# A nanobody against a Pseudomonas DUF3077 protein

The target was a DUF3077 domain-containing protein from Pseudomonas, and the sequence used may represent just one domain. Its site was a helical surface mixing nonpolar and charged side chains.

Target sequence: MSLPKPCQQLSRDLREAAALLKWASIDLLRIAETLLTQGDETGANEIMTMALNYHDMEVKLLSYSDEVGDGKISRAEKQ

Starting nanobody: EVQLVESGGGLVQAGGSLRLSCAASGFDFDDSNSYWYRQAPGKEREWVAAIVLRSLLWYADSVKGRFTISRDNSKNTVYLQMNSLKPEDTAVYYCNVDEGKDPSDIGHYWGQGTQVTVSS

Predicted starting complex, target first:
Amino acid sequence: MSLPKPCQQLSRDLREAAALLKWASIDLLRIAETLLTQGDETGANEIMTMALNYHDMEVKLLSYSDEVGDGKISRAEKQ
Amino acid sequence: EVQLVESGGGLVQAGGSLRLSCAASGFDFDDSNSYWYRQAPGKEREWVAAIVLRSLLWYADSVKGRFTISRDNSKNTVYLQMNSLKPEDTAVYYCNVDEGKDPSDIGHYWGQGTQVTVSS
């Protein structure tokens, strides 16, 4: 059963936002790795915490996108 | 087509050890970020450990020094070695993977989970 167009757009928007968080998290991890090789363990830990928070949000947004696909979350249409 | 299958859970006494495995098919762990999460009944899922990039290891404070995450690329399997187990470690443990070497990689996967029960 196909979704209404506003719901299709919402699902895509959620997945696109999740993808941005995914790649931002990966970039943060690369920065953290560089900080570790420079001996800045405190800075690396701060960045890794940020990266984990981004990963947790990616997980949440993908879950919401799935719920839109399942019909559990919907978007009201404008006239 | 992508599957993650956790195994190695079970019932163990406090102070004991278990080794969880997460075997992948349909993609290679080599270029993936892998995470272990756990969820106790009535609680939110929480992060436990990660192996990211090629070999960067990360642990939640509650498990640091007791748990070790590792990866065997020849078996396409990620492991969680759990030592000095406590009743508080009782949960369903989930393998979670972000596949991606370049921007075209959009894969994000979960396993079905494996139960770990630590009795006092």
């Amino acid at each position: 059963m196909s979704l209404p167009k506003p719901c299709q757009q919402l699902s895509r928007d959620l997945r696109e936002a999740a993808a941005l968080l995914k790649w931002a998290s990966i970039d943060l991890l690369r920065i953290a790795e560089t900080l570790l090789t420079q001996g800045d363990e405190t800075g690396a830990n701060e960045i890794m915490t940020m990266a984990l928070n981004y990963h947790d949000m990616e997980v949440k947004l993908l879950s919401y996108s799935d719920e839109v696909g399942d019909g559990k979350i919907s978007r009201a249409e404008k006239q | 087509e992508v599957q993650l299958v956790e195994s190695g859970g079970g019932l163990v006494q406090a102070g004991g050890s278990l080794r969880l495995s997460c075997a992948a098919s349909g993609f290679d762990f080599d270029d993936s970020n892998s995470y272990w999460y756990r969820q106790a009944p009535g609680k939110e899922r929480e992060w436990v450990a990660a192996i990211v990039l090629r070999s960067l290891l990360w642990y939640a404070d509650s498990v640091k020094g007791r748990f070790t995450i590792s990866r065997d690329n020849s078996k396409n399997t990620v492991y969680l070695q759990m030592n000095s187990l406590k009743p508080e470690d009782t949960a369903v443990y989930y393998c979670n993977v972000d596949e991606g070497k370049d921007p075209s990689d959009i894969g994000h996967y979960w396993g079905q989970g494996t139960q770990v029960t630590v009795s006092s």

All structures were modelled, and computation rather than measurement decided whether a swap strengthened, weakened or preserved binding. Numbering is sequential along each chain and follows no antibody scheme.

At the start, the binder's CDR2 loop lay against target Leu29, Arg30, Glu33, Leu36 and Met48, while CDR3 reached Lys22, His55, Glu58 and Leu62. This design served as the current lead going into round 1.

## Round 1: L56D and D102W

Binder Leu56, in CDR2, rested against target Leu36 and Met48, while Asp102, in CDR3, grazed target Trp23. The two swaps left a weaker predicted binder, and the lead stayed.

The new Asp56 held no lasting contact, Trp102 still only grazed Trp23, and binder Asp105 lost its backbone hydrogen bond to target Lys22. A carboxylate probably suited the nonpolar patch poorly, although neither swap was tested alone.

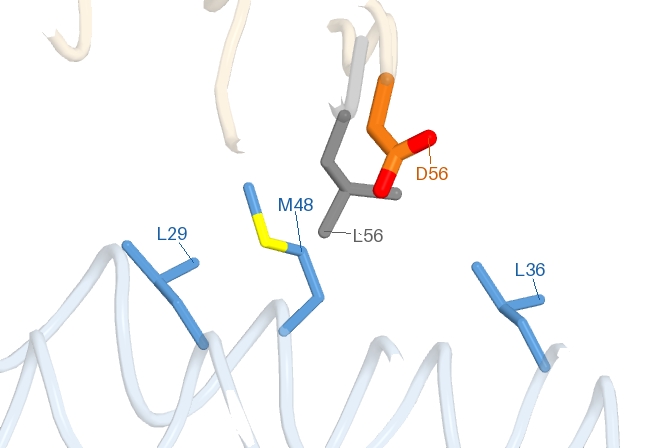
L56D near target Leu29, Leu36 and Met48, with the old side chain gray, the new one orange and target residues blue. Throughout, dashed lines are the polar contacts of just the one model drawn; only those that persist from model to model count as bonds in the text.

## Round 2: Y35N and V52L

Binder Tyr35, in CDR1, lay against target His55, and Val52, in CDR2, against target Leu29. With both swaps, predicted affinity fell sharply, and the pair was dropped.

The complex could not be placed reliably, so its contacts were unknown. Asparagine may have been too small to cover the histidine, or leucine may have crowded its neighbours.

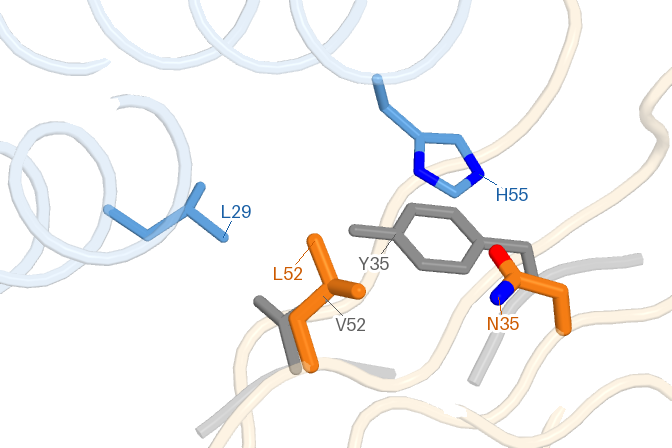
Y35N and V52L with target Leu29 and His55.

## Round 3: P103R and H108T

In CDR3, Pro103 only brushed target Trp23, while His108 hydrogen-bonded to target Glu58 and touched both it and Leu62. In the model, the swaps appeared to improve binding, and this design became the current lead.

Arg103 lay against Trp23, made a backbone hydrogen bond to it and formed a salt bridge with target Asp27, despite the like charge of target Arg30 nearby. Thr108 kept only Leu62, and binder Ile106 gained contact with target Ala19. Arginine's long stem and charged tip plausibly suited an aromatic ring beside an acid, but this round could not divide the credit.

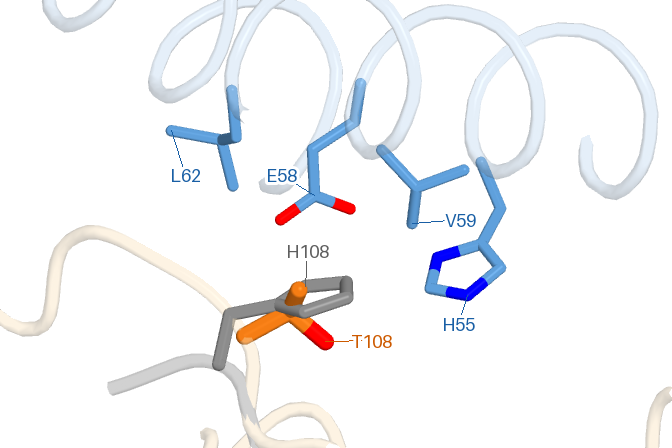
H108T with target His55, Glu58, Val59 and Leu62.

## Round 4: R54Q and G100V

Binder Arg54, in CDR2, had no persistent target contact, and Gly100, in CDR3, skimmed target Trp23. With both swaps in place, the binder was expected to bind about as well as the lead, which was retained.

Gln54 also stayed clear of the target, while Val100 settled against target Ile26. Either that contact added little or the other swap offset it.

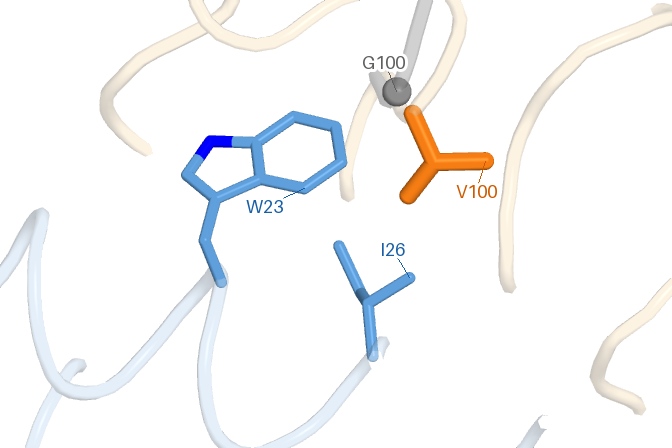
G100V with target Trp23 and Ile26.

## Round 5: V52K

This swap replaced the CDR2 valine that touched target Leu29. The computed verdict was neutral, and valine stayed.

Lys52 touched target Leu29 and Glu33 but brought its charge near Arg30. Binder Gly100 gained a backbone hydrogen bond to Arg30, while binder Leu53 lost contact with Leu29 and Arg30. Gains and losses seemingly balanced, and the position evidently had room for a longer, flexible side chain.

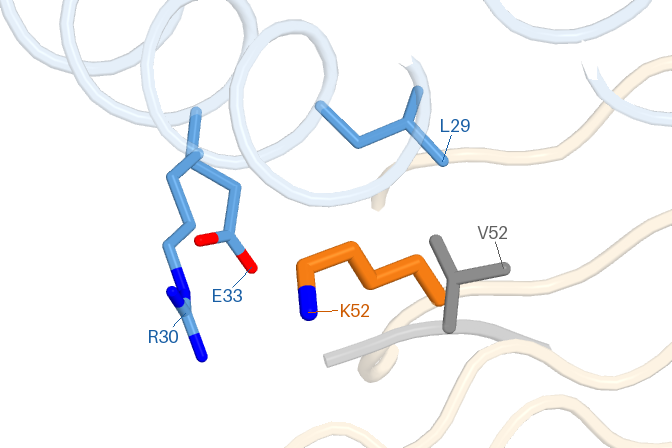
V52K with target Leu29, Arg30 and Glu33.

## Round 6: E99D and R103S

In CDR3, Glu99 made a backbone hydrogen bond to target Lys22, and Arg103 engaged target Trp23 and Asp27. The swaps left a much weaker predicted binder and were discarded.

Asp99 and Ser103 only grazed Lys22 and Trp23, respectively. Binder Asp105 also lost its bond to Lys22, although binder Asp98 gained a salt bridge there. One new ion pair apparently could not make up for a loosened loop.

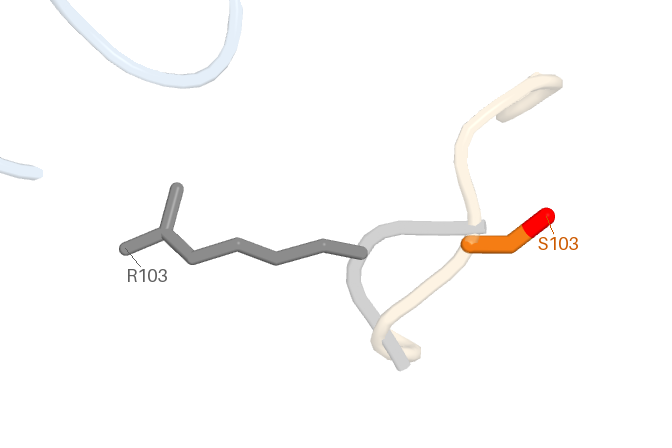
R103S, with the old binder laid onto the new pose and no target residue close enough to draw.

## Round 7: D98W and I106P

Binder Asp98 touched target Lys22 and hydrogen-bonded to His55, close to the like-charged Glu58, while binder Ile106 rested on target Ala19. Predicted affinity dropped steeply, and the lead was unchanged.

No trustworthy pose emerged. Tryptophan may have been too bulky for this polar spot, or proline may have distorted CDR3.

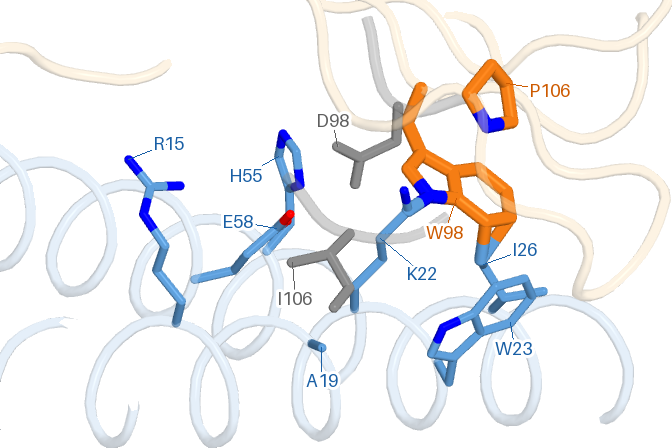
D98W and I106P with target Arg15, Ala19, Lys22, Trp23, Ile26, His55 and Glu58.

## Round 8: N96S and R103N

Asn96, at the base of CDR3, hydrogen-bonded to target His55, and Arg103 spanned target Trp23 and Asp27. The modelled binder appeared far worse at binding, and both swaps were set aside.

The placement was again too uncertain to read. Both replacements were shorter and might have fallen short of their partners, and asparagine lacked the charge for a salt bridge.

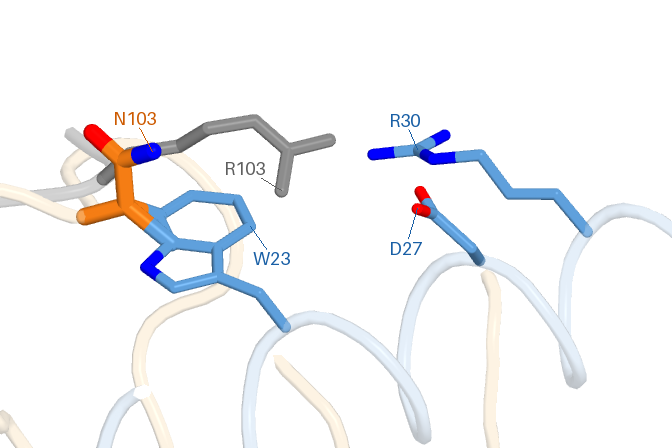
R103N with target Trp23, Asp27 and Arg30.

## Round 9: I106F and G107A

In CDR3, Ile106 touched target Ala19, and Gly107 made a backbone hydrogen bond to target Lys22. With these swaps, the binder was expected to bind less well, so neither was kept.

Both contacts survived, but binder Arg103 lost its backbone bond to target Trp23. The added bulk may have shifted the loop, though so small a change in contacts hardly explained the result.

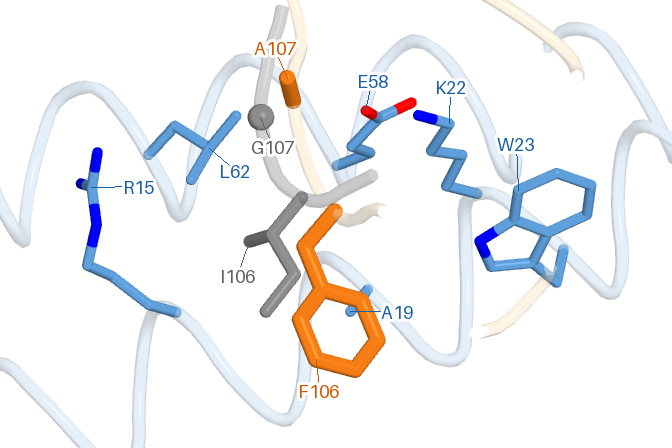
I106F and G107A with target Arg15, Ala19, Lys22, Trp23, Glu58 and Leu62.

## Round 10: E99V and R103T

These swaps replaced the CDR3 glutamate whose backbone bonded to target Lys22 and the arginine at target Trp23 and Asp27. The computed verdict was a large loss, and the lead stood.

Val99 preserved the backbone bond, but Thr103 had no stable hold on the target. That pointed toward position 103, without excluding a cost from removing the glutamate.

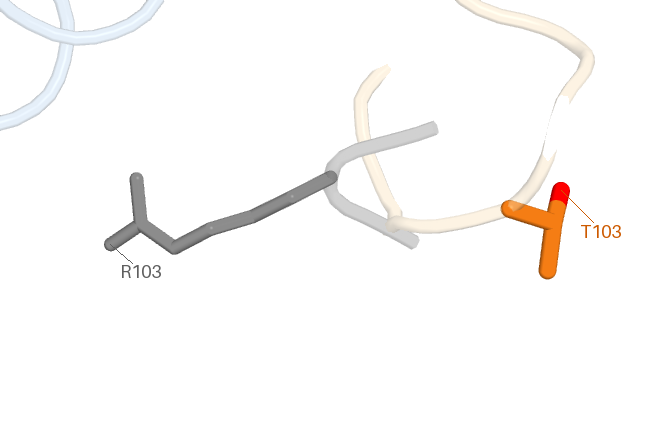
R103T, with the old binder laid onto the new pose and no target residue near enough to show.

## Round 11: R103V

Here binder Arg103, the partner of target Trp23 and Asp27, was changed alone. The swap left a weaker predicted binder and was not adopted.

Val103 still touched Trp23 but made neither the salt bridge nor the backbone bond. Binder Ile106 lost target Ala19, and Gly107 lost its bond to target Lys22, suggesting that arginine had helped seat the neighbouring loop.

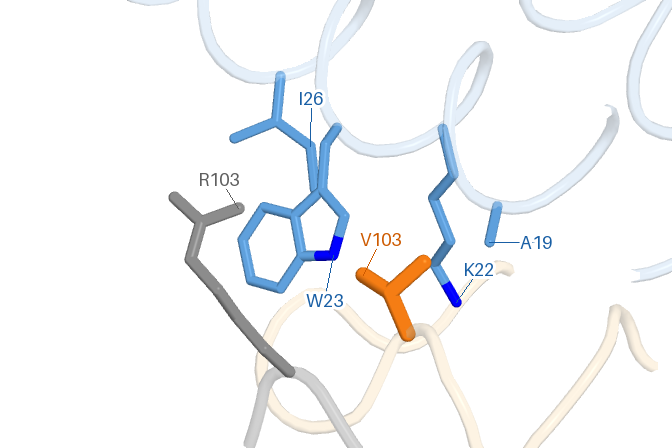
R103V, with the old binder laid onto the new pose, beside target Ala19, Lys22, Trp23 and Ile26.

## Round 12: R103L

Leucine next replaced the same arginine at target Trp23 and Asp27. Predicted affinity fell, and arginine remained.

Leu103 lay against Trp23, and no contacts were lost elsewhere. Nonpolar contact alone therefore seemed unable to replace arginine's polar interactions.

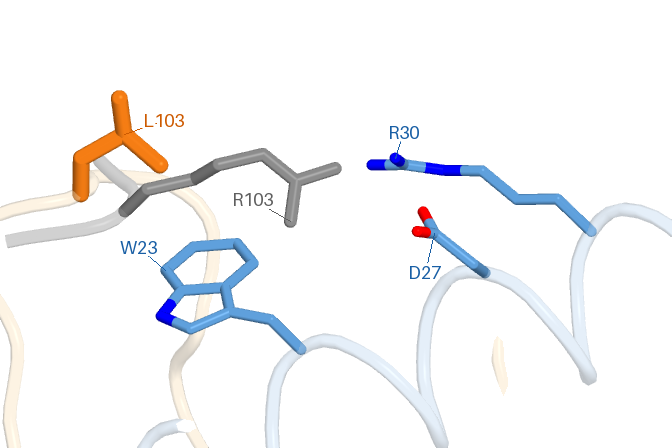
R103L with target Trp23, Asp27 and Arg30.

## Round 13: G100V

Binder Gly100, which skimmed target Trp23, was now swapped on its own. In the model, binding appeared to improve, and this design became the current lead.

Val100 met target Ile26, probably burying nonpolar surface that glycine could not cover. This outweighed any cost from the loss of binder Arg103's backbone bond to Trp23. The comparison with round 4 suggested that R54Q had cancelled the benefit, for reasons the contacts did not reveal.

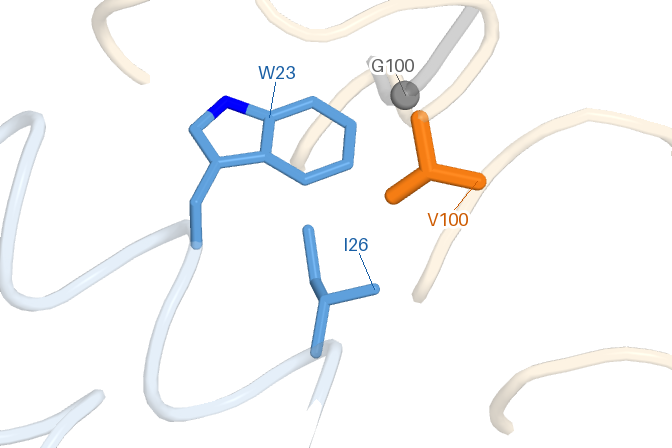
G100V beside target Trp23 and Ile26.

## Round 14: D98N and R103Y

Binder Asp98 touched target Lys22 and bonded to His55 near Glu58, while binder Arg103 lay on target Trp23 and paired with Asp27. With both swaps, the binder was expected to bind worse, and the lead was kept.

Asn98 preserved its contacts and exchanged the like-charge encounter with Glu58 for a hydrogen bond. Tyr103 touched Trp23 but offered no salt bridge. That loss was the likelier cause, although D98N was never tested alone.

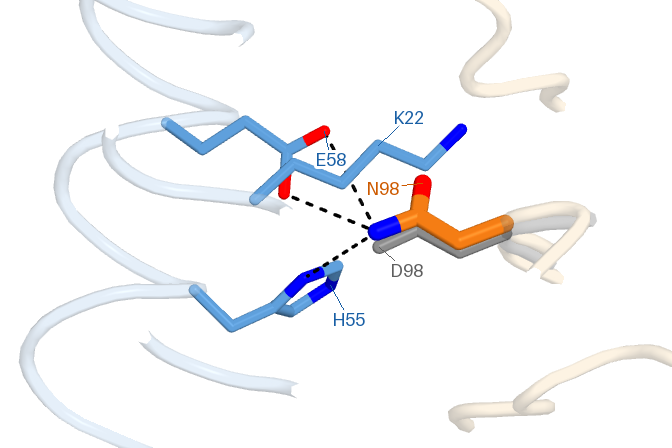
D98N with target Lys22, His55 and Glu58.

## Round 15: T108R

Binder Thr108, in CDR3, rested against target Leu62. The computed verdict on the swap was a large loss, so threonine stayed.

Arg108 kept Leu62 and added a salt bridge with target Asp66, so the contacts did not explain the decline. An exposed ion pair often contributes little, and a long charged side chain may have carried costs that histidine and threonine avoided.

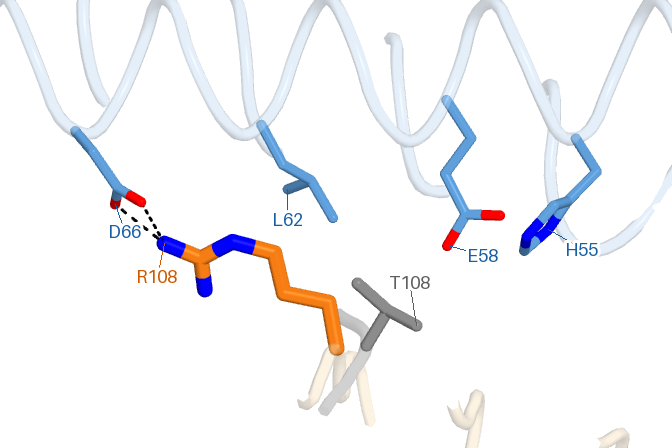
T108R with target His55, Glu58, Leu62 and Asp66.

## Round 16: W58Q

In the current lead, Trp58 of CDR2 lay against target Met48 and Leu52. The swap left a stronger predicted binder and was carried forward.

Gln58 still touched Met48 and now hydrogen-bonded to its backbone. Binder Leu56 gained contact with target Glu33, and binder Arg103 no longer sat close to target Arg30. A slimmer side chain with a well-placed amide may have let the binder settle more comfortably.

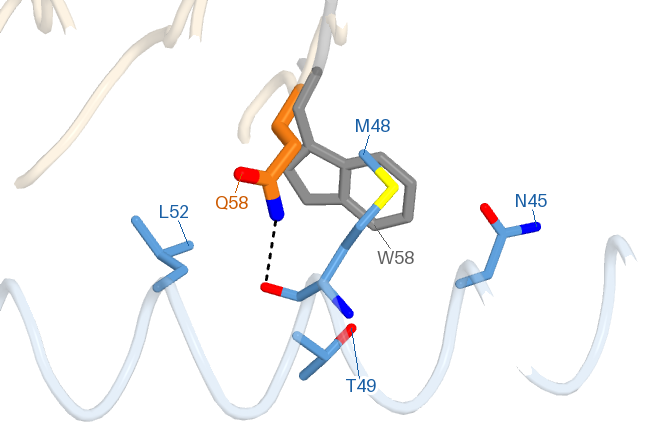
W58Q with target Asn45, Met48, Thr49 and Leu52.

## The resulting design

The best design overall carried W58Q, G100V, P103R and H108T. Its interface was modelled with confidence, and its predicted binding far exceeded that of the starting nanobody.

Final sequence: EVQLVESGGGLVQAGGSLRLSCAASGFDFDDSNSYWYRQAPGKEREWVAAIVLRSLLQYADSVKGRFTISRDNSKNTVYLQMNSLKPEDTAVYYCNVDEVKDRSDIGTYWGQGTQVTVSS

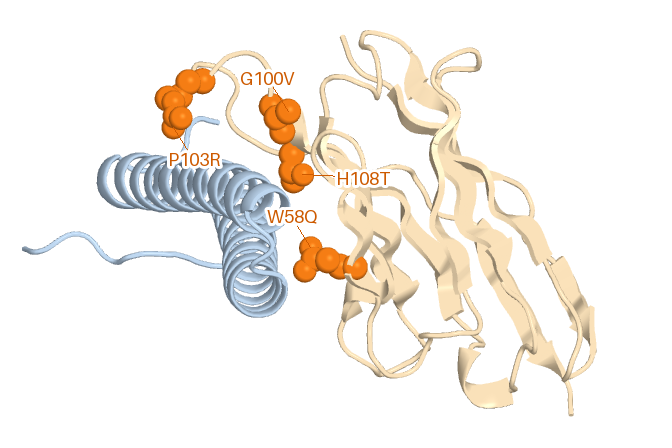
The whole final complex, with the target pale blue, the binder pale orange and side chains differing from the start as orange spheres.

## What this target wanted from a binder

The predictions most clearly favored arginine at binder position 103, lying on target Trp23 and pairing with Asp27. They also favored a compact nonpolar valine at 100 against target Ile26, and glutamine at 58 bonding to the backbone of target Met48. Threonine at 108, against target Leu62, was compatible with these gains but was never credited separately.

The favored design kept binder Tyr35, Tyr37, Asn96 and Asp98 around target His55, with Tyr37 also bonding to target Asp56. The backbone of binder residues 99, 105 and 107 held target Lys22. Nonpolar Val52, Leu53 and Leu56 covered the surface from target Leu29 to Met48, while framework Trp47 and Trp110 met target Leu52 and Val59.

The predictions argued against uncharged replacements at binder position 103 and against arginine at 108. Evidence from paired swaps also cautioned, less firmly, against an acid at 56, smaller residues at 35 or 96, bulk at 98, and bulk or proline at 106–107. An added salt bridge or hydrogen bond did not by itself guarantee better predicted binding.